# Interface edits in a nanobody against a bacterial TetR family regulator

Target, a TetR family transcriptional regulator: MSPRTRIIDAAKTVFRRQGFRRSSIEQAAEAAGLTRQALYHHFKSKEALFRAVIERFYEDAFAAETAAAAAAEKAGGSLPDVIVAAVTAKLGQLAESLDGSPHVEELFSEHLAQARDLYQKYSAAHGEQLAATIARICRKQGLTLSAGMTPRDLARCVEMTINGTKSAYPAMQPAAAFLRDLEIMLRTFVAGAVSPAKPRAAKPKPAKKSTNKPVKKSTRKHLGDRK

Starting nanobody (VHH): QVQLVESGGGVVQPGRSLRLSCAASGFIFGINKMGWYRQAPGKQRELVASILPPSSLAYYADSVKGRFTISRDNSKNTMYLQMNSLKPEDTAVYYCAKISPRSGNETPGVWGQGTQVTVSS

Modelled complex:
Amino acid sequence: MSPRTRIIDAAKTVFRRQGFRRSSIEQAAEAAGLTRQALYHHFKSKEALFRAVIERFYEDAFAAETAAAAAAEKAGGSLPDVIVAAVTAKLGQLAESLDGSPHVEELFSEHLAQARDLYQKYSAAHGEQLAATIARICRKQGLTLSAGMTPRDLARCVEMTINGTKSAYPAMQPAAAFLRDLEIMLRTFVAGAVSPAKPRAAKPKPAKKSTNKPVKKSTRKHLGDRK
Amino acid sequence: QVQLVESGGGVVQPGRSLRLSCAASGFIFGINKMGWYRQAPGKQRELVASILPPSSLAYYADSVKGRFTISRDNSKNTMYLQMNSLKPEDTAVYYCAKISPRSGNETPGVWGQGTQVTVSS
């Protein structure tokens, strides 16, 4: 494990325990088993260190979401199953990292102050990945989205559902209740947004056939019978 | 302190059933992938079944598919393995495991102490 990774892991613990305001570079260095000067070789400020911790959270959450979606699809899951698994893994990663911290609200507020561009980057990446997953599952399972929705539209609705649920559970707490309600809403909405695709209506013109045989009686009979 | 405690093992005749339980504490149970592994004498520990968080979707090893059923009760922080039509080759120590959510690899992070299942006439 690289020294940079060790410092980030130690800083996660310090920030979780003490919040952003009360944490210091010195505390992170001590937790990592380093001098203050050695830590400064990697991170020039507490803000830079906190930003690196936030980036690691987003990377881990994205990987967990990807793995959970893939596992649910491999297990034969429906589109609601896959979306719930992906979203729960992403948000569960964050909920576990903050479990038991009295500083959750400060840490949420500070991550937007220090890492808004990272938030925007990973929100966009999440939306694109979710839309791609929806499109793939719909093709693979023969599903049509209702009301003329695109996979991107459904992905946006999933994000709005997450945000609406967060309004009811500040800082996603209690995590078990938050995730339970989110699952209910996602399953209900996504199940209602899909239906089996209709078979193609196109019929080949048999053409004719192409039969090698003379078409004398067959062809005449078909046409002559029309009334 | 993550803790996993298995129970429900025992000695049974072939064709009978057992139900294993895994009591979990020290983590958010309902968001974690969980699994049952087993280790027969002289063999490597192998995955028997796993269960995905909150969808109850499950994977089964081919050797137990159709006979074993994994389930979970998130309100009791408990995972179960219903083992029907037991065979002598199911004889093993069975372990409950918390499986890492970071990747698609089957990478158990925490194990229980195990419970012995013996199928013999």

The site is a mostly helical surface, rich in alanine and other nonpolar residues and dotted with acidic ones. The binder's CDR1 starts against target G92, E96 and L179, while its CDR2 lies along target A71, A72, V84 and T88.

All structures and effects on binding here are computed, not measured. Edits are always to the binder, and numbering is sequential along each chain, with no antibody scheme.

## 1. S55->Y

If you make S55->Y in this binder, predicted binding goes down. In CDR2, S55 only grazes target D81, E183 and R187. The tyrosine variant has no reliable pose, so crowding by the ring is only a possible cause. The starting design remains the running best.

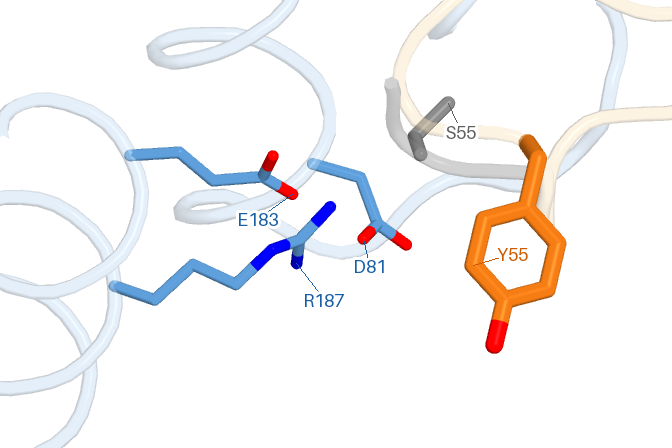
S55->Y laid onto the earlier pose near target D81, E183 and R187, with the old side chain gray, the new one orange and target residues blue. Each close-up shows one of several predicted models, with close polar atoms joined by dashes; a bond that most other predictions lack is treated as absent in the text.

## 2. F27->T

As far as predicted binding goes, F27->T is detrimental. F27 in CDR1 merely brushes target E96, yet with threonine the binder cannot be placed with confidence. So faint a contact does not explain the loss; the ring may help shape the loop.

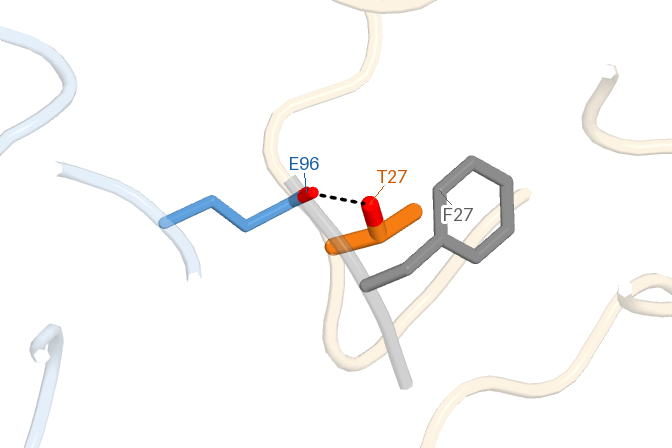
F27->T beside target E96.

## 3. N32->R

If N32->R goes ahead, the running best is expected to be roughly matched. In CDR1, N32 hydrogen-bonds to target E96. Arginine forms a salt bridge there and a hydrogen bond to target Q93, and the backbone of binder I28 gains one to E96. The cost of desolvating and ordering a long side chain may offset these gains. N32 stays.

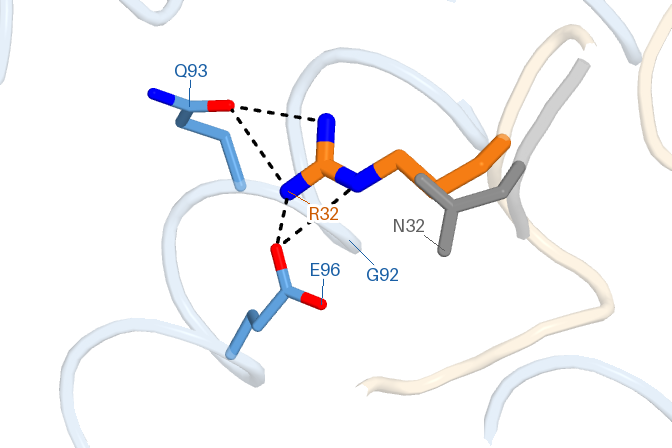
N32->R with target G92, Q93 and E96.

## 4. I31->M/P54->D

In the I31->M/P54->D variant, modelled binding is weaker than in the running best. I31 in CDR1 rests on target T88, G92, E96 and L179, and P54 in CDR2 on target V84, T88 and E183. The variant gives no dependable pose. Aspartate may be repelled by target E183, but neither edit can be blamed alone, and both are dropped.

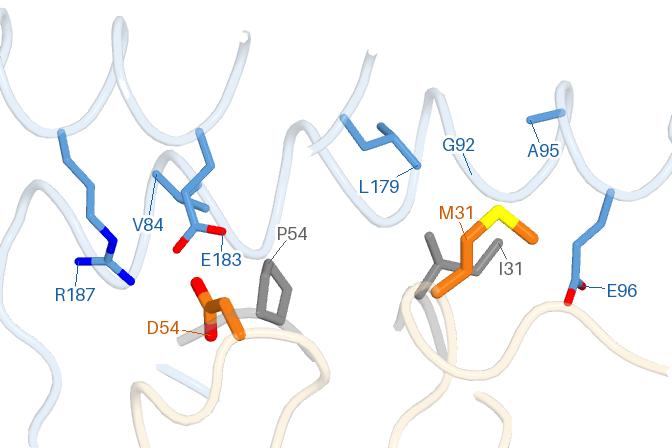
I31->M/P54->D laid onto the earlier pose, near target V84, G92, L179 and E183.

## 5. I31->F

With I31->F, the binder is predicted to bind far more strongly than the running best. Phenylalanine keeps isoleucine's contacts with target G92 and L179, leaves T88 and E96, and reaches L91, A95, M172, A175 and F178. The ring appears to fill a hydrophobic pocket that isoleucine only partly occupies.

Binder P53 gains contact with target T88, and binder P54 with target L179. Binder S55 now hydrogen-bonds to target E183, while binder N32 loses its bond to target E96. This variant becomes the running best.

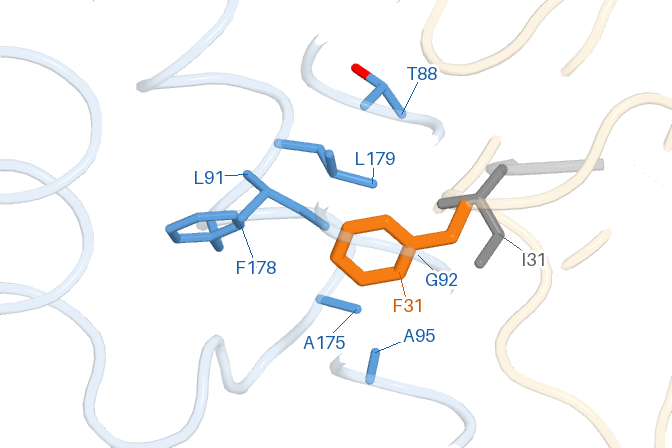
I31->F among target L91, G92, A95, A175, F178 and L179.

## 6. F31->Y/P54->G

Relative to the running best, F31->Y/P54->G is predicted to bind worse. Tyrosine stays in the pocket but trades target M172 and A175 for T88. Glycine only skims target V84, T88 and E183, where proline sits snugly, and misses L179. The pose shifts, binder I28 leaves target A95 and D99, and binder S55 loses its hydrogen bond. A looser CDR2 could be responsible, though this pair does not isolate it. Neither edit is kept.

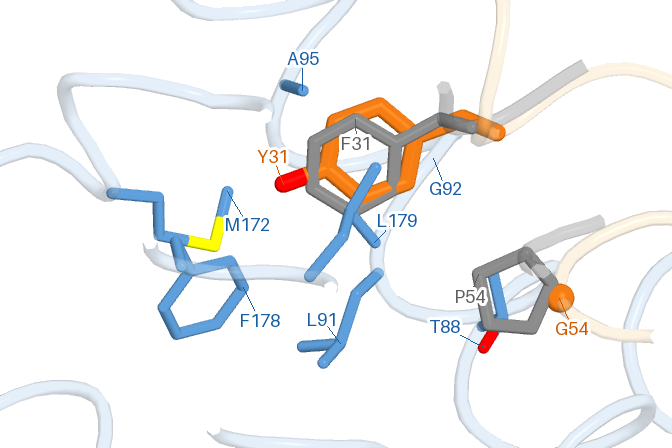
F31->Y/P54->G with target T88, L91, M172 and L179.

## 7. L52->F

Make L52->F, and computed binding goes up. Leucine in CDR2 covers target A71 and A72, and phenylalanine extends that cover to A75. These small side chains present a shallow nonpolar face, which probably suits a broad, flat ring. The edit is carried forward.

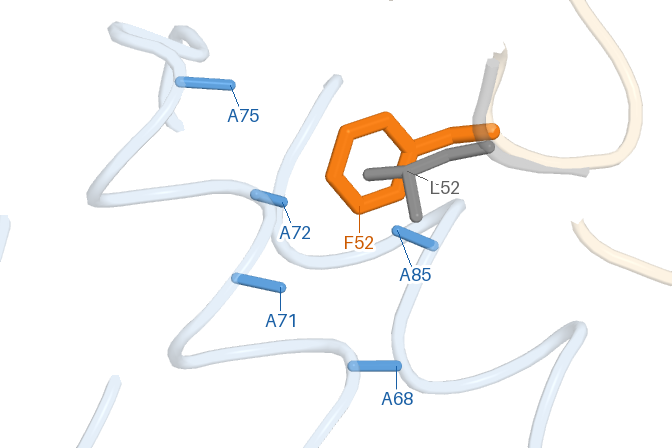
L52->F beside target A71, A72 and A75.

## 8. G30->S/L57->F

For predicted binding, G30->S/L57->F is beneficial. In CDR1, G30 hardly reaches target T88 and L179, whereas serine settles against A175. In CDR2, phenylalanine retains leucine's contacts with target A72, G77 and D81 and adds A75, which binder Y59 now also meets. Fuller packing by either loop could account for the gain. Both edits join the running best.

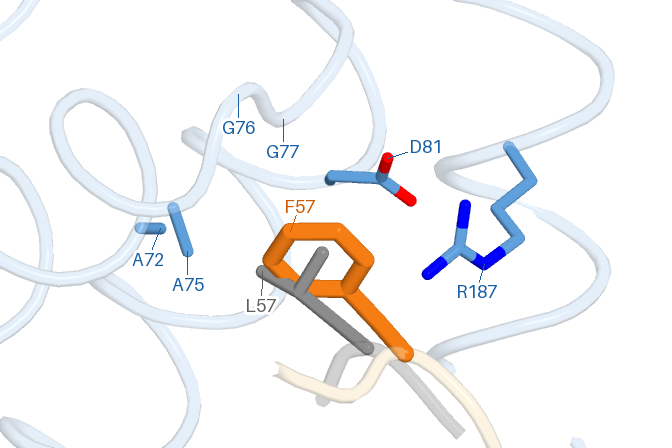
L57->F with target A72, A75, G77 and D81.

## 9. P101->L/N105->G

If P101->L/N105->G goes ahead, the variant is expected to bind about as well as the running best. In CDR3, P101 lightly touches target A64, A67 and A68, while leucine sits against A68. Position 105 has no lasting contact before or after, and binder F52 picks up target A85. The added packing seems to count for little, and the pair is left out.

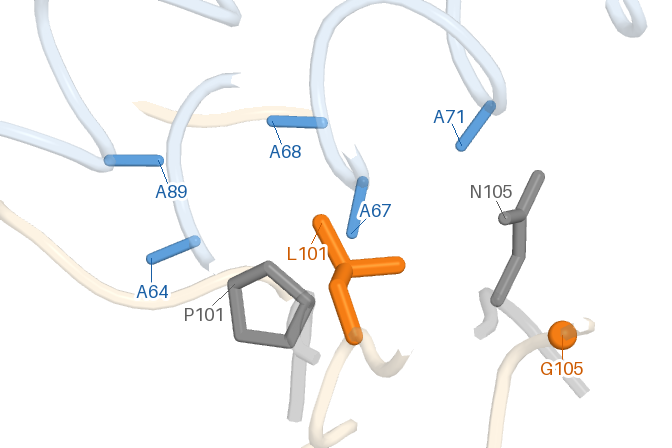
P101->L/N105->G near target A64, A67, A68 and A71.

## 10. F31->Y/K33->L

In the F31->Y/K33->L variant, modelled binding is about as strong as in the running best. Tyrosine holds target L91, G92, A95 and L179 and adds T88, but loses M172, A175 and F178. Binder S30 also leaves target A175. Further along CDR1, leucine gives up lysine's glancing contact with target A71. The retained pocket contacts may be enough, or the edits may offset each other. Neither is adopted.

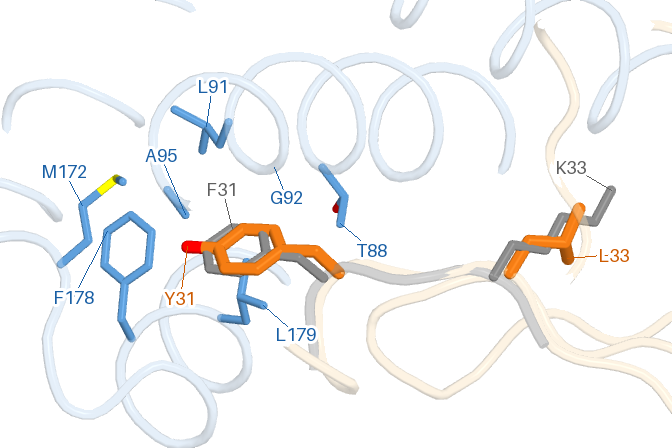
F31->Y/K33->L with target T88, L91, G92, A95 and L179.

## 11. N105->Y

With N105->Y, the binder is predicted to bind about as strongly as the running best. Asparagine has no stable partner on the target, whereas tyrosine lies on target A68 and A71, and binder P101 settles onto target A64. More contact from CDR3 again brings no clear benefit, which suggests this patch is peripheral. N105 stays.

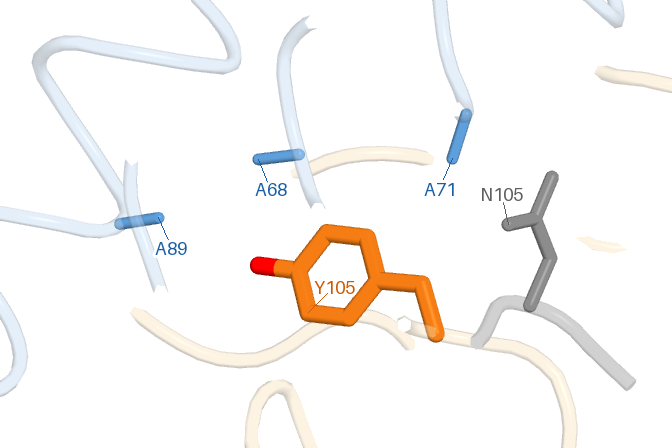
N105->Y near target A68, A71 and A89.

## 12. F52->L/P101->Y

Relative to the running best, F52->L/P101->Y is predicted to bind far worse. Leucine keeps target A72 but loses A71 and A75, and binder Y59 also loses A75. Tyrosine replaces proline's faint contacts with packing against target A67. Variant 7 suggests that removing the ring at 52 explains part of the drop, but tyrosine may add to it. Both edits are discarded.

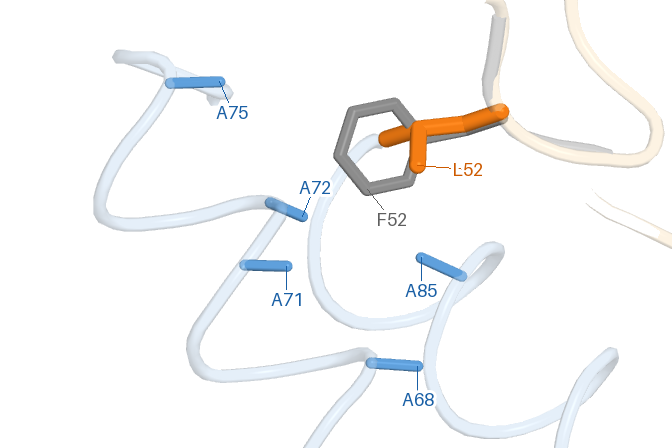
F52->L beside target A71, A72 and A75.

## 13. F57->K

If you make F57->K, predicted binding goes down. Lysine keeps target A75 and D81 but loses the ring's contacts with A72 and G77, and forms no salt bridge with D81. Binder F52 and P101 gain target A85 and A64, respectively, without making up the difference. A slender, charged chain probably covers this surface less well. F57 stays.

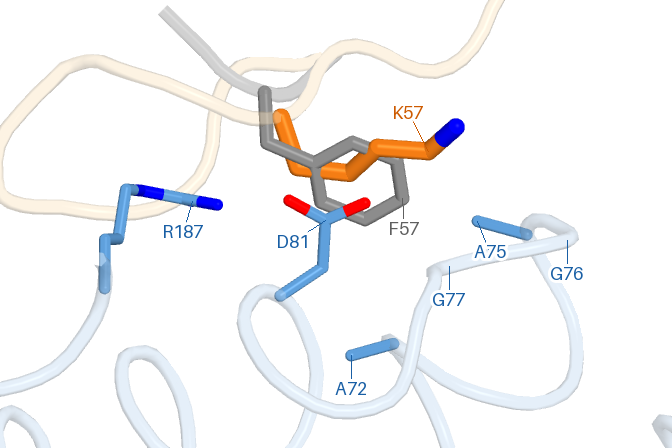
F57->K with target A72, A75, G77 and D81.

## 14. F31->Y

As far as computed binding goes, F31->Y alone is about neutral. Tyrosine retains target L91, G92, A95 and L179 and loses M172, A175 and F178, while binder P101 gains target A64. The pocket appears to accept either ring, which points to P54->G as the likelier problem in variant 6, although the background differs. F31 stays.

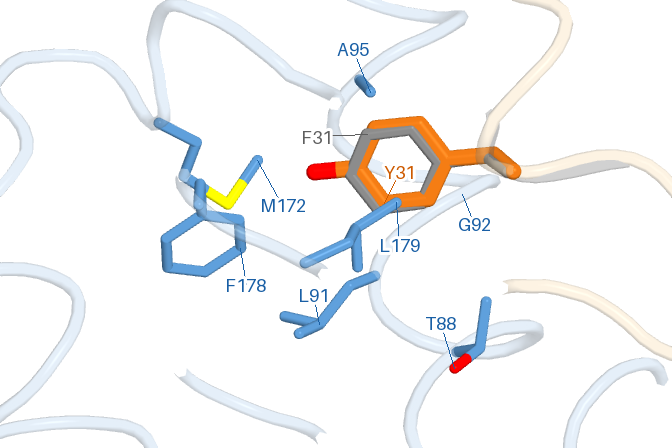
F31->Y among target L91, G92, A95, M172, F178 and L179.

## 15. P54->M

If P54->M goes ahead, the running best is predicted to remain by far the better binder. Methionine keeps target V84 and E183 but exchanges T88 and L179 for D81 and A85. Binder F52 trades target A75 for A85, and binder S55 loses its hydrogen bond to target E183. Compact, rigid proline probably holds its CDR2 neighbours in place.

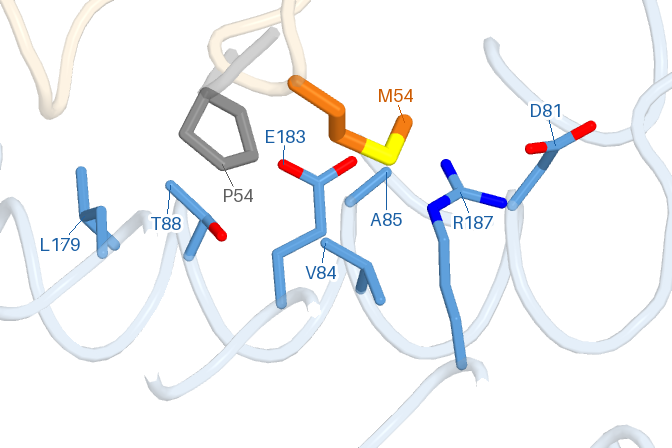
P54->M with target D81, V84, A85, T88, L179 and E183.

## The overall best and what the target wants

The best design is variant 8, which carries G30->S/I31->F/L52->F/L57->F. It is predicted to bind far better than the start, with a confidently modelled interface.

Final sequence: QVQLVESGGGVVQPGRSLRLSCAASGFIFSFNKMGWYRQAPGKQRELVASIFPPSSFAYYADSVKGRFTISRDNSKNTMYLQMNSLKPEDTAVYYCAKISPRSGNETPGVWGQGTQVTVSS

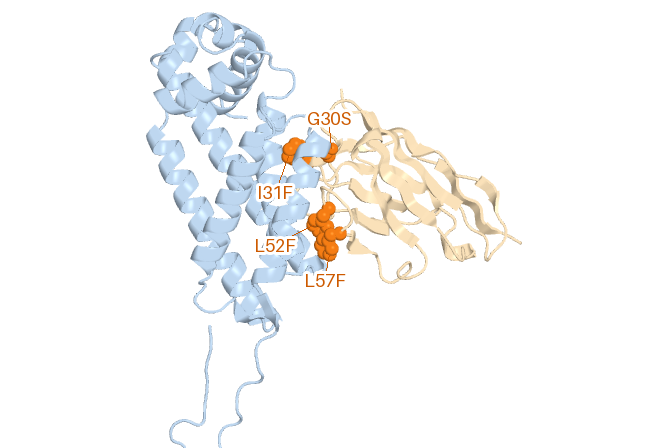
The final complex, with the target pale blue, the binder pale orange and side chains that differ from the start as orange spheres.

The predictions favor a largely nonpolar interface carried by CDR1 and CDR2. Binder position 31 does best with phenylalanine or tyrosine in the pocket around target L91, G92, A95 and L179. Phenylalanine at 52 suits the alanine face around target A72 and A75. So does phenylalanine at 57, though its gain over leucine is not separated from that of S30. Proline is preferred at 54, against target V84 and T88, with binder S55 hydrogen-bonding to target E183.

The predictions argue against replacing binder P54, and against tyrosine at 55, lysine at 57 or threonine at 27. Neither a salt bridge from position 32 nor the extra CDR3 packing tried here offers a clear predicted gain.